# Reading a nanobody interface with a CRADD-like protein

The target was a death domain-containing CRADD-like protein from Haliotis, and the sequence used may cover only one domain. The binder was a 118-residue nanobody.

Target sequence: MSSDGAGASEDTGSHSQEQEEACFPAWFRRSVPENRQRQKLTQKSLMMLVPFIGGNWEFVAMELDITAAQVEKFKKANPGSPDSQMMNVFLKWLQARGSEATLEAFVRVLWKCNNLCTVDWDGIEKILINGNNMD

Starting nanobody: QVKLEESGGGLVQAGGSLRLSCAASGRTSSISLMGWFRQTPGKERELVAAINTRNGNTHYADSVKGRFTISRDNAKSTVYLQMNSLKPEDTAVYYCAALTRYDTDAYWGPGTQVTVSS

Structure prediction before any mutation:
Amino acid sequence: MSSDGAGASEDTGSHSQEQEEACFPAWFRRSVPENRQRQKLTQKSLMMLVPFIGGNWEFVAMELDITAAQVEKFKKANPGSPDSQMMNVFLKWLQARGSEATLEAFVRVLWKCNNLCTVDWDGIEKILINGNNMD
Amino acid sequence: QVKLEESGGGLVQAGGSLRLSCAASGRTSSISLMGWFRQTPGKERELVAAINTRNGNTHYADSVKGRFTISRDNAKSTVYLQMNSLKPEDTAVYYCAALTRYDTDAYWGPGTQVTVSS
């Protein structure tokens, strides 16, 4: 009676290697240590990344399943401060998803929104590859 | 895999109304989020309104709240933007966009011009 339940673990989020690489900037899988990719995104790391996220960030928030009501709440609470609005909104995502709110989960959604949201990928890359905020 | 087509743009006087439609075709069941963006020459595209296609939650830019309403018809895979109390500042090319659960890029329609004259 072999219980080949191993198939369940391979079904979680897996894609072909080419499809998986397309879900990320070219440097992410190759240059960011694998343990950091799967690490829960910290509040400190989020704070360092947010300055590189710009126009239309609300669309990213909705793709992360943050409700529009929550986005509106934090925009009203932090008028004139997009960085504070984003920080509070994305912090709700970190809290709601627990261990699933990983660095790779966040980067995957940002990358999907690359043509919709203004993202300074050079800035993001320097933060993540240099490891200064992830050490 | 998904194709988007806007319609309903045109010329309207200030204070008037227009209704934009965005018809989605192809693998529309995979669409997770749809939105309307607008662009004026020399500026970046601005999110105007968005709708989560699974639960109906909506978001609006501050500049359009109370005047614009995004809605959808799930049976037709169509998203609408009802634009009331139009202002000259609403003049732009309006684009429909969609995200799907599986594709790595967003889908965009070709855009429709909205021109609001005083």

The site was largely helical. Target F59, M62 and L116 offered hydrophobic surface, with acidic E58, E63, D65 and E72 nearby. The nanobody met it with its framework and all three binding loops, CDR1 to CDR3.

All structures and binding effects described here were predicted by computation, not measured. Numbering is sequential along each chain and follows no antibody scheme. Each step made replacements in the template, meaning the best nanobody so far.

## 1. L33A

L33, in the binder's CDR1, rested against target F59, M62 and E63. With alanine there, predicted affinity was lower, and leucine stayed.

A33 reached only target F59, and binder S32 lost its hydrogen bond to target E63. CDR2 gained some contacts, but these apparently could not make up for leucine's coverage of the helix.

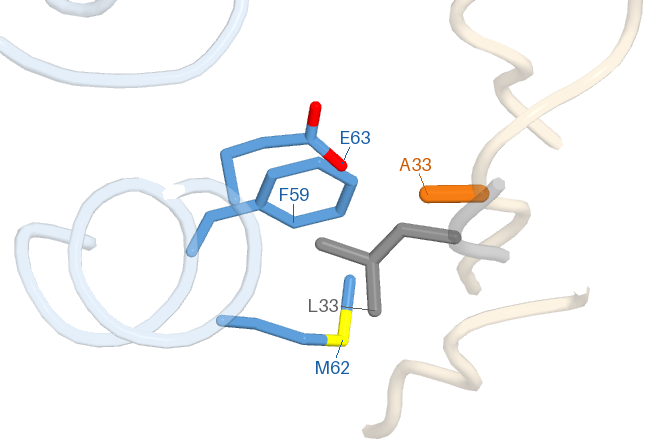
L33A beside target F59, M62 and E63, with the old side chain gray, the new one orange and target residues blue. Throughout, dashed lines are the polar contacts of just the one model drawn; the description keeps to bonds found in a majority of the models.

## 2. L99A + T104I

In CDR3, L99 touched target F59, E63, K112 and L116, while T104 lay against target A22 and C23. The pair was predicted to be severely damaging and was dropped.

The variant could not be placed reliably on the target. Shortening leucine may have left a cavity, or isoleucine may have crowded its neighbors; this step did not separate the two.

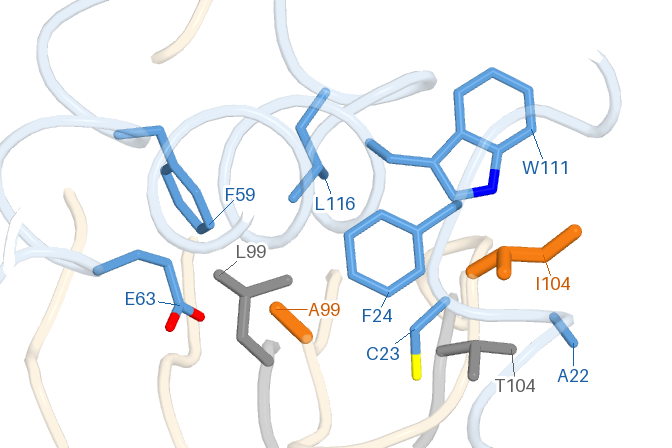
L99A + T104I with target A22, C23, F59, E63 and L116.

## 3. M34V

M34, in CDR1, only grazed target F59. Valine gave stronger predicted binding, and M34V entered the template.

V34 was just as marginal to the interface, so contacts did not explain the gain. A compact, branched side chain may have supported the neighboring binder L33 better.

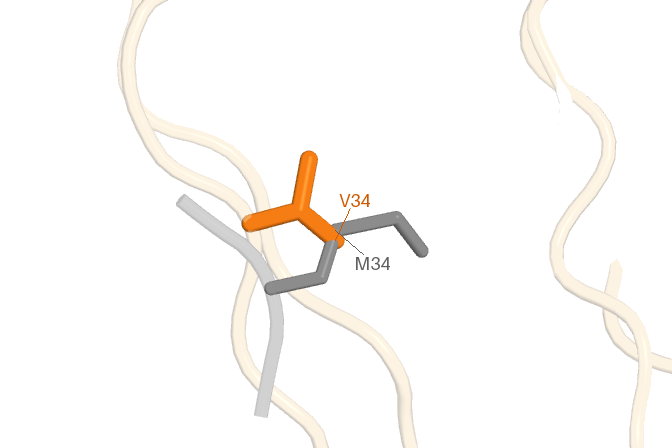
M34V, with no target residue close enough to be drawn.

## 4. A50L + D103Y

A50, in CDR2, sat against target F59 and M62, whereas D103, in CDR3, merely brushed target K112. Predicted affinity was far lower with the pair, and the template stood.

No dependable binding arrangement emerged. If a methyl group already filled the space at position 50, leucine could have forced the surfaces apart, although the tyrosine might also have contributed.

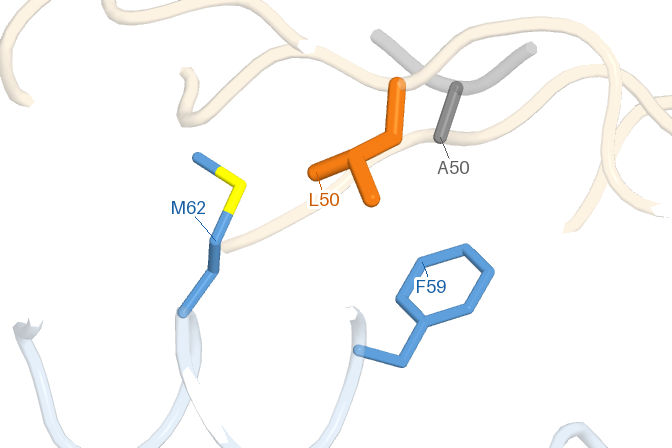
A50L beside target F59 and M62.

## 5. R54N

R54, in CDR2, formed a salt bridge with target D65. Asparagine was predicted to be tolerated, but offered no clear gain and was not adopted.

N54 made no lasting contact with the target. The bridge was probably worth little, as is common when water competes for both charges.

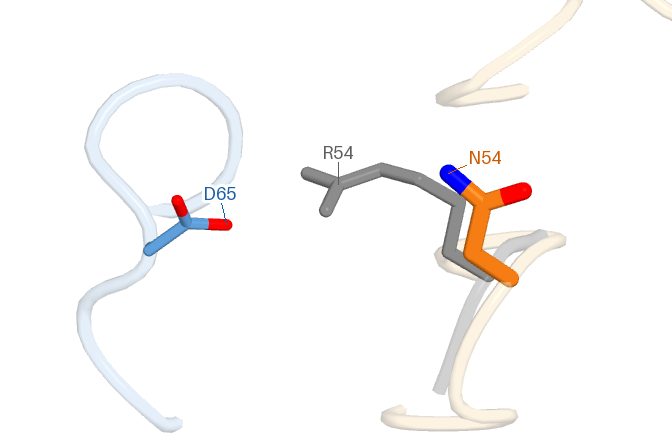
R54N near target D65.

## 6. A50Q

Here glutamine alone replaced the binder alanine facing target F59 and M62. Predicted binding was much weaker, so alanine remained.

The complex had no well-defined geometry, and this time position 50 alone was responsible. A long, polar side chain probably suited neither the tight space nor its hydrophobic lining.

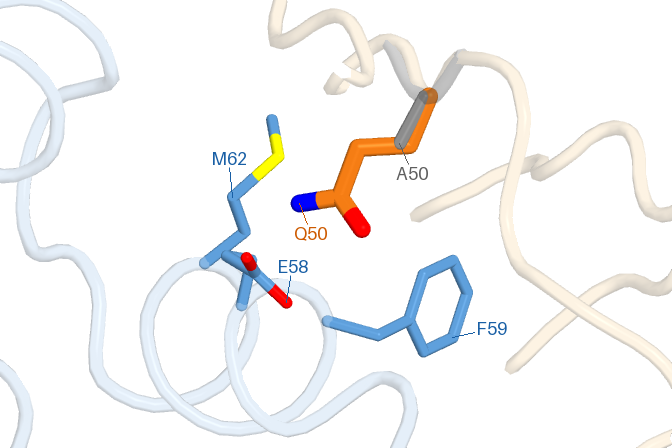
A50Q laid onto the earlier design's pose, with target E58, F59 and M62.

## 7. L33Y

Tyrosine replaced the CDR1 leucine that covered target F59, M62 and E63. The replacement was predicted to be highly damaging and was discarded.

The nanobody's position became too uncertain to assign contacts. A broad, rigid ring with a hydroxyl group probably could not fit where leucine had.

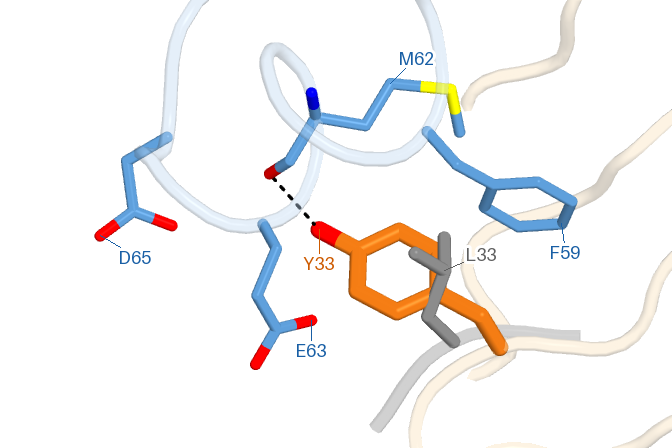
L33Y with target F59, M62, E63 and D65.

## 8. R54K + D103Y

Binder R54 paired with target D65, and binder D103 lightly touched target K112. Replacing both gave lower predicted affinity, leaving the template unchanged.

K54 kept the charge but had no steady partner, while Y103 lay against target Q19 and hydrogen-bonded to it. The cause of the loss was unclear. However, Y103 was compatible with a defined complex here, which cast more suspicion on A50L in step 4.

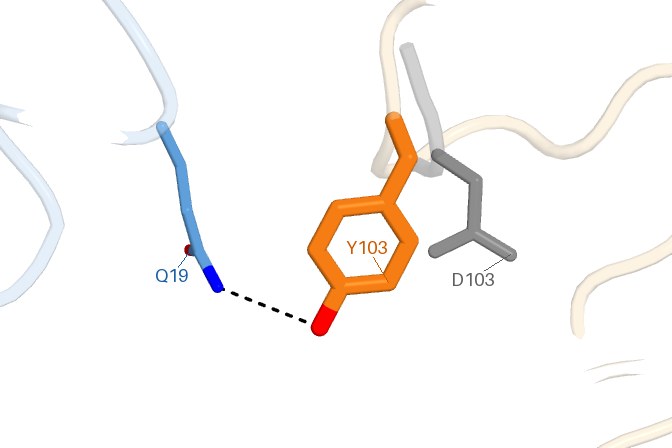
D103Y beside target Q19.

## 9. L99Y

In this template, L99 of CDR3 contacted target F59, E63 and K112. Tyrosine made predicted binding far weaker and was rejected.

No trustworthy placement was found. Together with step 2, this suggested a need for a medium-sized aliphatic side chain, though only tyrosine had been tested alone.

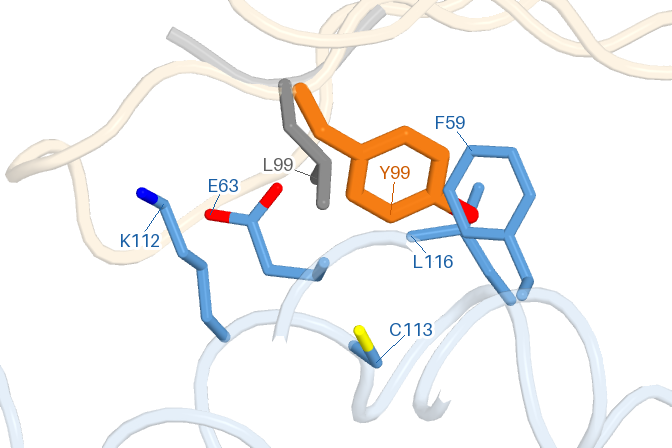
L99Y laid onto the earlier design's pose, with target F59, E63, K112, C113 and L116.

## 10. L33H

Histidine took the place of the binder leucine lying on target F59, M62 and E63. Predicted affinity was much lower, and the template kept L33.

H33 touched all three and added hydrogen bonds to target E63 and the M62 backbone. Binder D62 also gained a salt bridge to target K75. However, binder F37 and L99 lost contact with target F59 and E63, respectively. Burying a polar ring and disturbing nearby packing probably cost more than the new bonds returned.

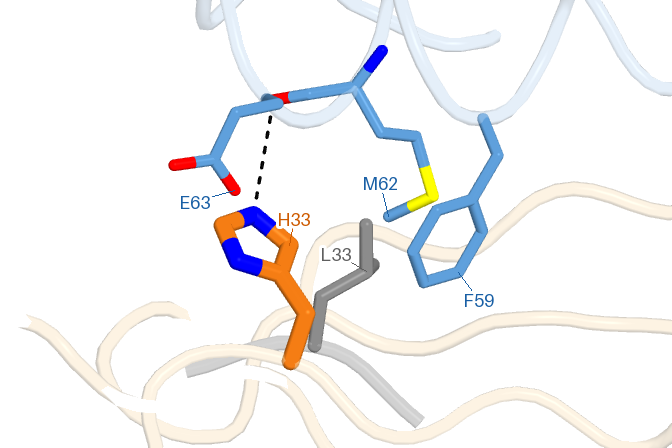
L33H with target F59, M62 and E63.

## 11. S32R + L33P + N52Y

Binder S32 skimmed target E63, and binder N52 skimmed target M62 and D65. L33 held its usual place on target F59, M62 and E63. The combination was predicted to be very damaging and was set aside.

R32 formed a salt bridge with target D65, and Y52 a hydrogen bond. P33 retained only target F59, and binder H59 lost target M62. Lost packing, perhaps with a loop strained by proline, plausibly outweighed the polar gains.

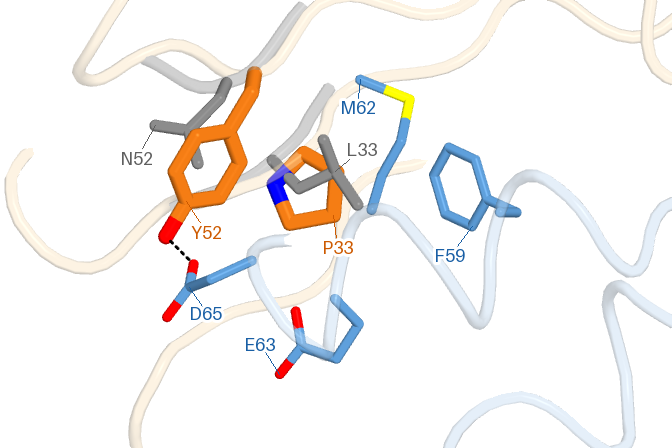
L33P + N52Y with target F59, M62, E63 and D65.

## 12. T104S + D105Q

In CDR3, T104 rested on target A22 and C23, while D105 had no consistent target partner. The pair was predicted to be advantageous, and both joined the template.

S104 preserved threonine's contacts, and Q105 just reached target K112. Such small changes hardly explained the gain; the loop may have settled more easily without a methyl group or a charge.

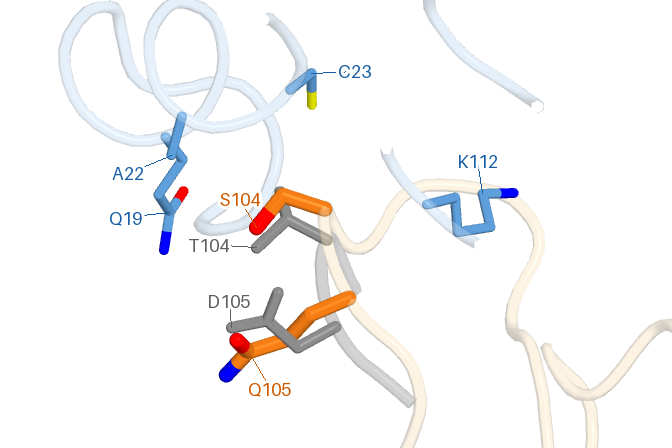
T104S + D105Q with target Q19, A22, C23 and K112.

## 13. D103Q + A106V

Binder D103 had a glancing contact with target K112, and binder A106 sat against target L116. Predicted binding was much weaker after these replacements, so neither was kept.

Q103 grazed target Q19 and K112. V106 still met target L116, now joined by binder L99, but binder S104 lost target A22. Valine's bulk may have shifted CDR3, or the lost negative charge may have mattered.

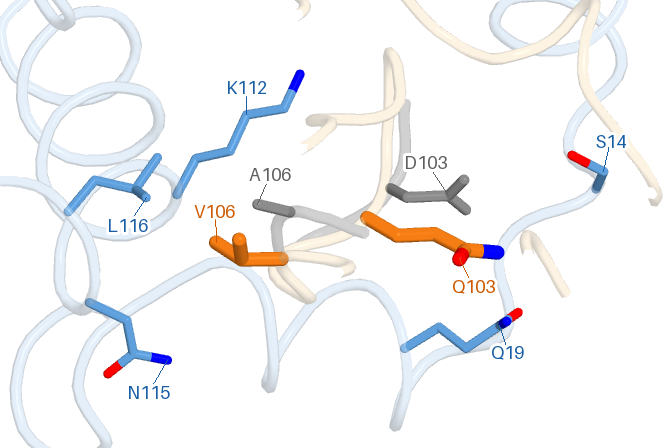
D103Q + A106V with target Q19, K112, N115 and L116.

## 14. Y102H + S104R

Y102, in CDR3, brushed target H15 and C23, and S104 lay on target A22 and C23. The variant had lower predicted affinity and was not carried forward.

H102 had no persistent contact, while R104 kept both of serine's partners. Either losing tyrosine's light touch or accommodating a large cation could have carried a cost.

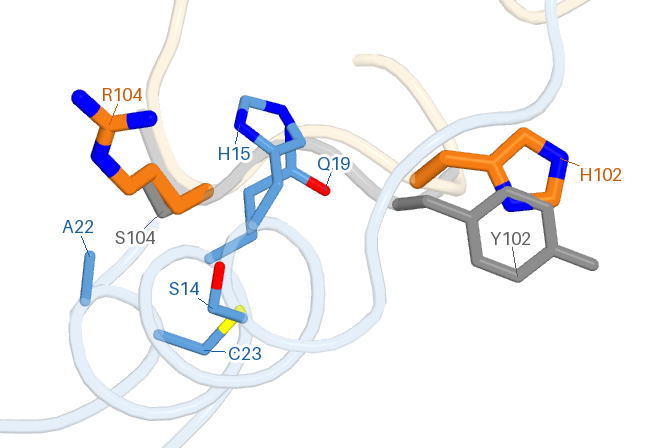
Y102H + S104R with target H15, Q19, A22 and C23.

## 15. N57D + T58I + D103E

All three binder residues made only faint contacts: N57 with target M62 and T67, T58 with target M62 and A68, and D103 with target K112. Predicted affinity was higher, and this variant became the template.

D57 settled against target T67 and A68 and hydrogen-bonded to the A68 backbone. Binder R54 gained a salt bridge to target E63, while I58 and E103 remained peripheral. Carboxylates accept backbone hydrogen bonds well, making D57 a plausible contributor, but no replacement was isolated.

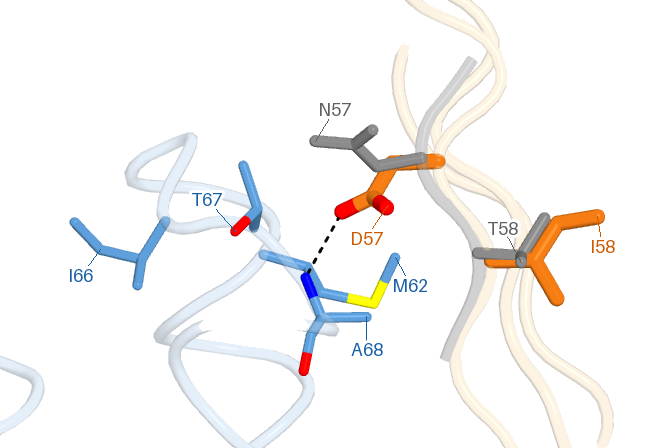
N57D + T58I with target M62, I66, T67 and A68.

## 16. N52F + H59Y

In CDR2, N52 now hydrogen-bonded to target D65, and H59 leaned on target E58 and M62. The two replacements were predicted to be strongly damaging, and the template stood.

F52 lost the hydrogen bond, and binder R54 lost its bridge to target E63. Y59 kept histidine's contacts, reached target V71 and hydrogen-bonded to target E58 and K75. The larger rings may have crowded CDR2, or phenylalanine may have shielded target D65 from water without offering a polar partner.

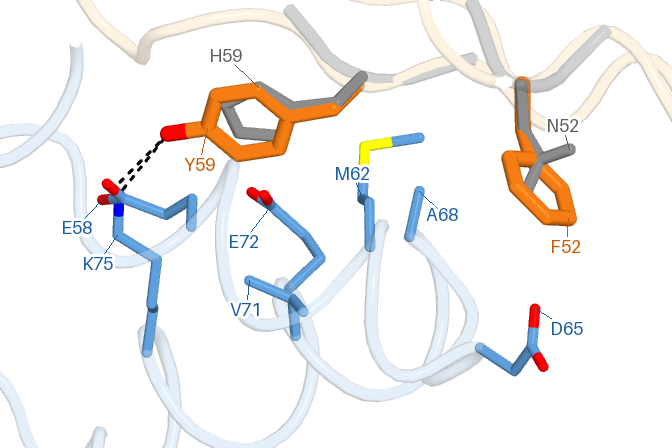
N52F + H59Y with target E58, M62, D65, V71 and K75.

## 17. R54P

Binder R54 by now bridged both target E63 and D65. With proline, predicted binding was about the same, and the template retained arginine.

P54 made no stable contact, and hydrogen bonds from binder S32 and N52 to target E63 and D65 also disappeared. As in step 5, these polar links seemed to add little net benefit, though proline's rigidity might have offset some loss.

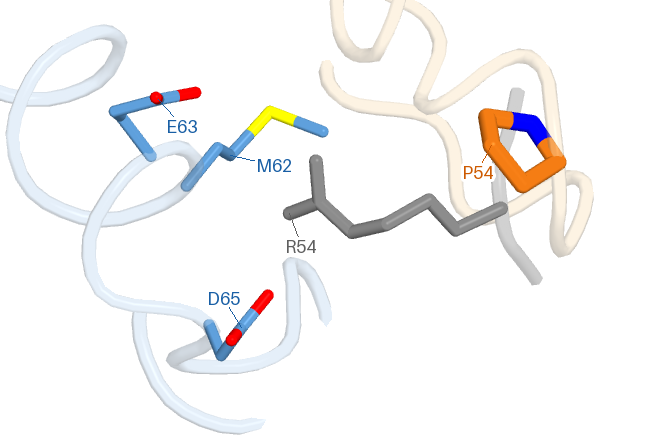
R54P with target M62, E63 and D65.

## 18. A50Y + N52D + D57Q

Within CDR2, A50 faced target F59 and M62, N52 bonded to target D65, and D57 engaged target T67 and A68. Predicted affinity was far lower with all three replaced, and none was retained.

The variant lacked a credible bound position. Crowding by Y50 would fit the earlier results at that position, but D52 could also have repelled target D65, and Q57 could have given up the backbone bond.

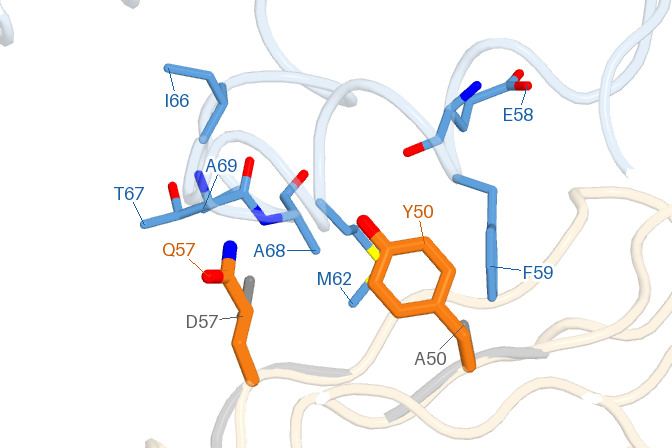
A50Y + D57Q laid onto the earlier design's pose, with target F59, M62, T67 and A68.

## The final design and what the target favored

The best design was the template from step 15, carrying M34V + N57D + T58I + D103E + T104S + D105Q. Its predicted binding was far stronger than the starting nanobody's, and its interface was modelled with confidence.

Final nanobody: QVKLEESGGGLVQAGGSLRLSCAASGRTSSISLVGWFRQTPGKERELVAAINTRNGDIHYADSVKGRFTISRDNAKSTVYLQMNSLKPEDTAVYYCAALTRYESQAYWGPGTQVTVSS

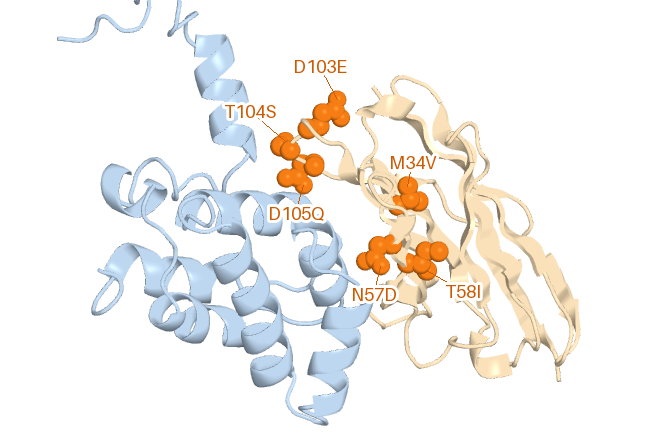
The final complex, with the target pale blue, the binder pale orange and side chains that differ from the start as orange spheres.

The predictions favored closely fitted hydrophobic side chains over target F59 and M62: leucine at binder positions 33 and 99, and alanine at 50. Binder F37, L47, A106 and W108 extended this surface across target F59 and L116, although the framework residues were never varied.

Gains came from the margins. The favored binder had valine at 34 and, as groups, serine at 104 with glutamine at 105, and aspartate at 57 with isoleucine at 58 and glutamate at 103. Position 54 did not need its charge.

The predictions argued against larger or polar side chains at binder positions 33, 50 and 99, against shrinking L33, and against enlarging 52 and 59 together. Above all, they favored preserving the central packing over adding hydrogen bonds or salt bridges at its expense.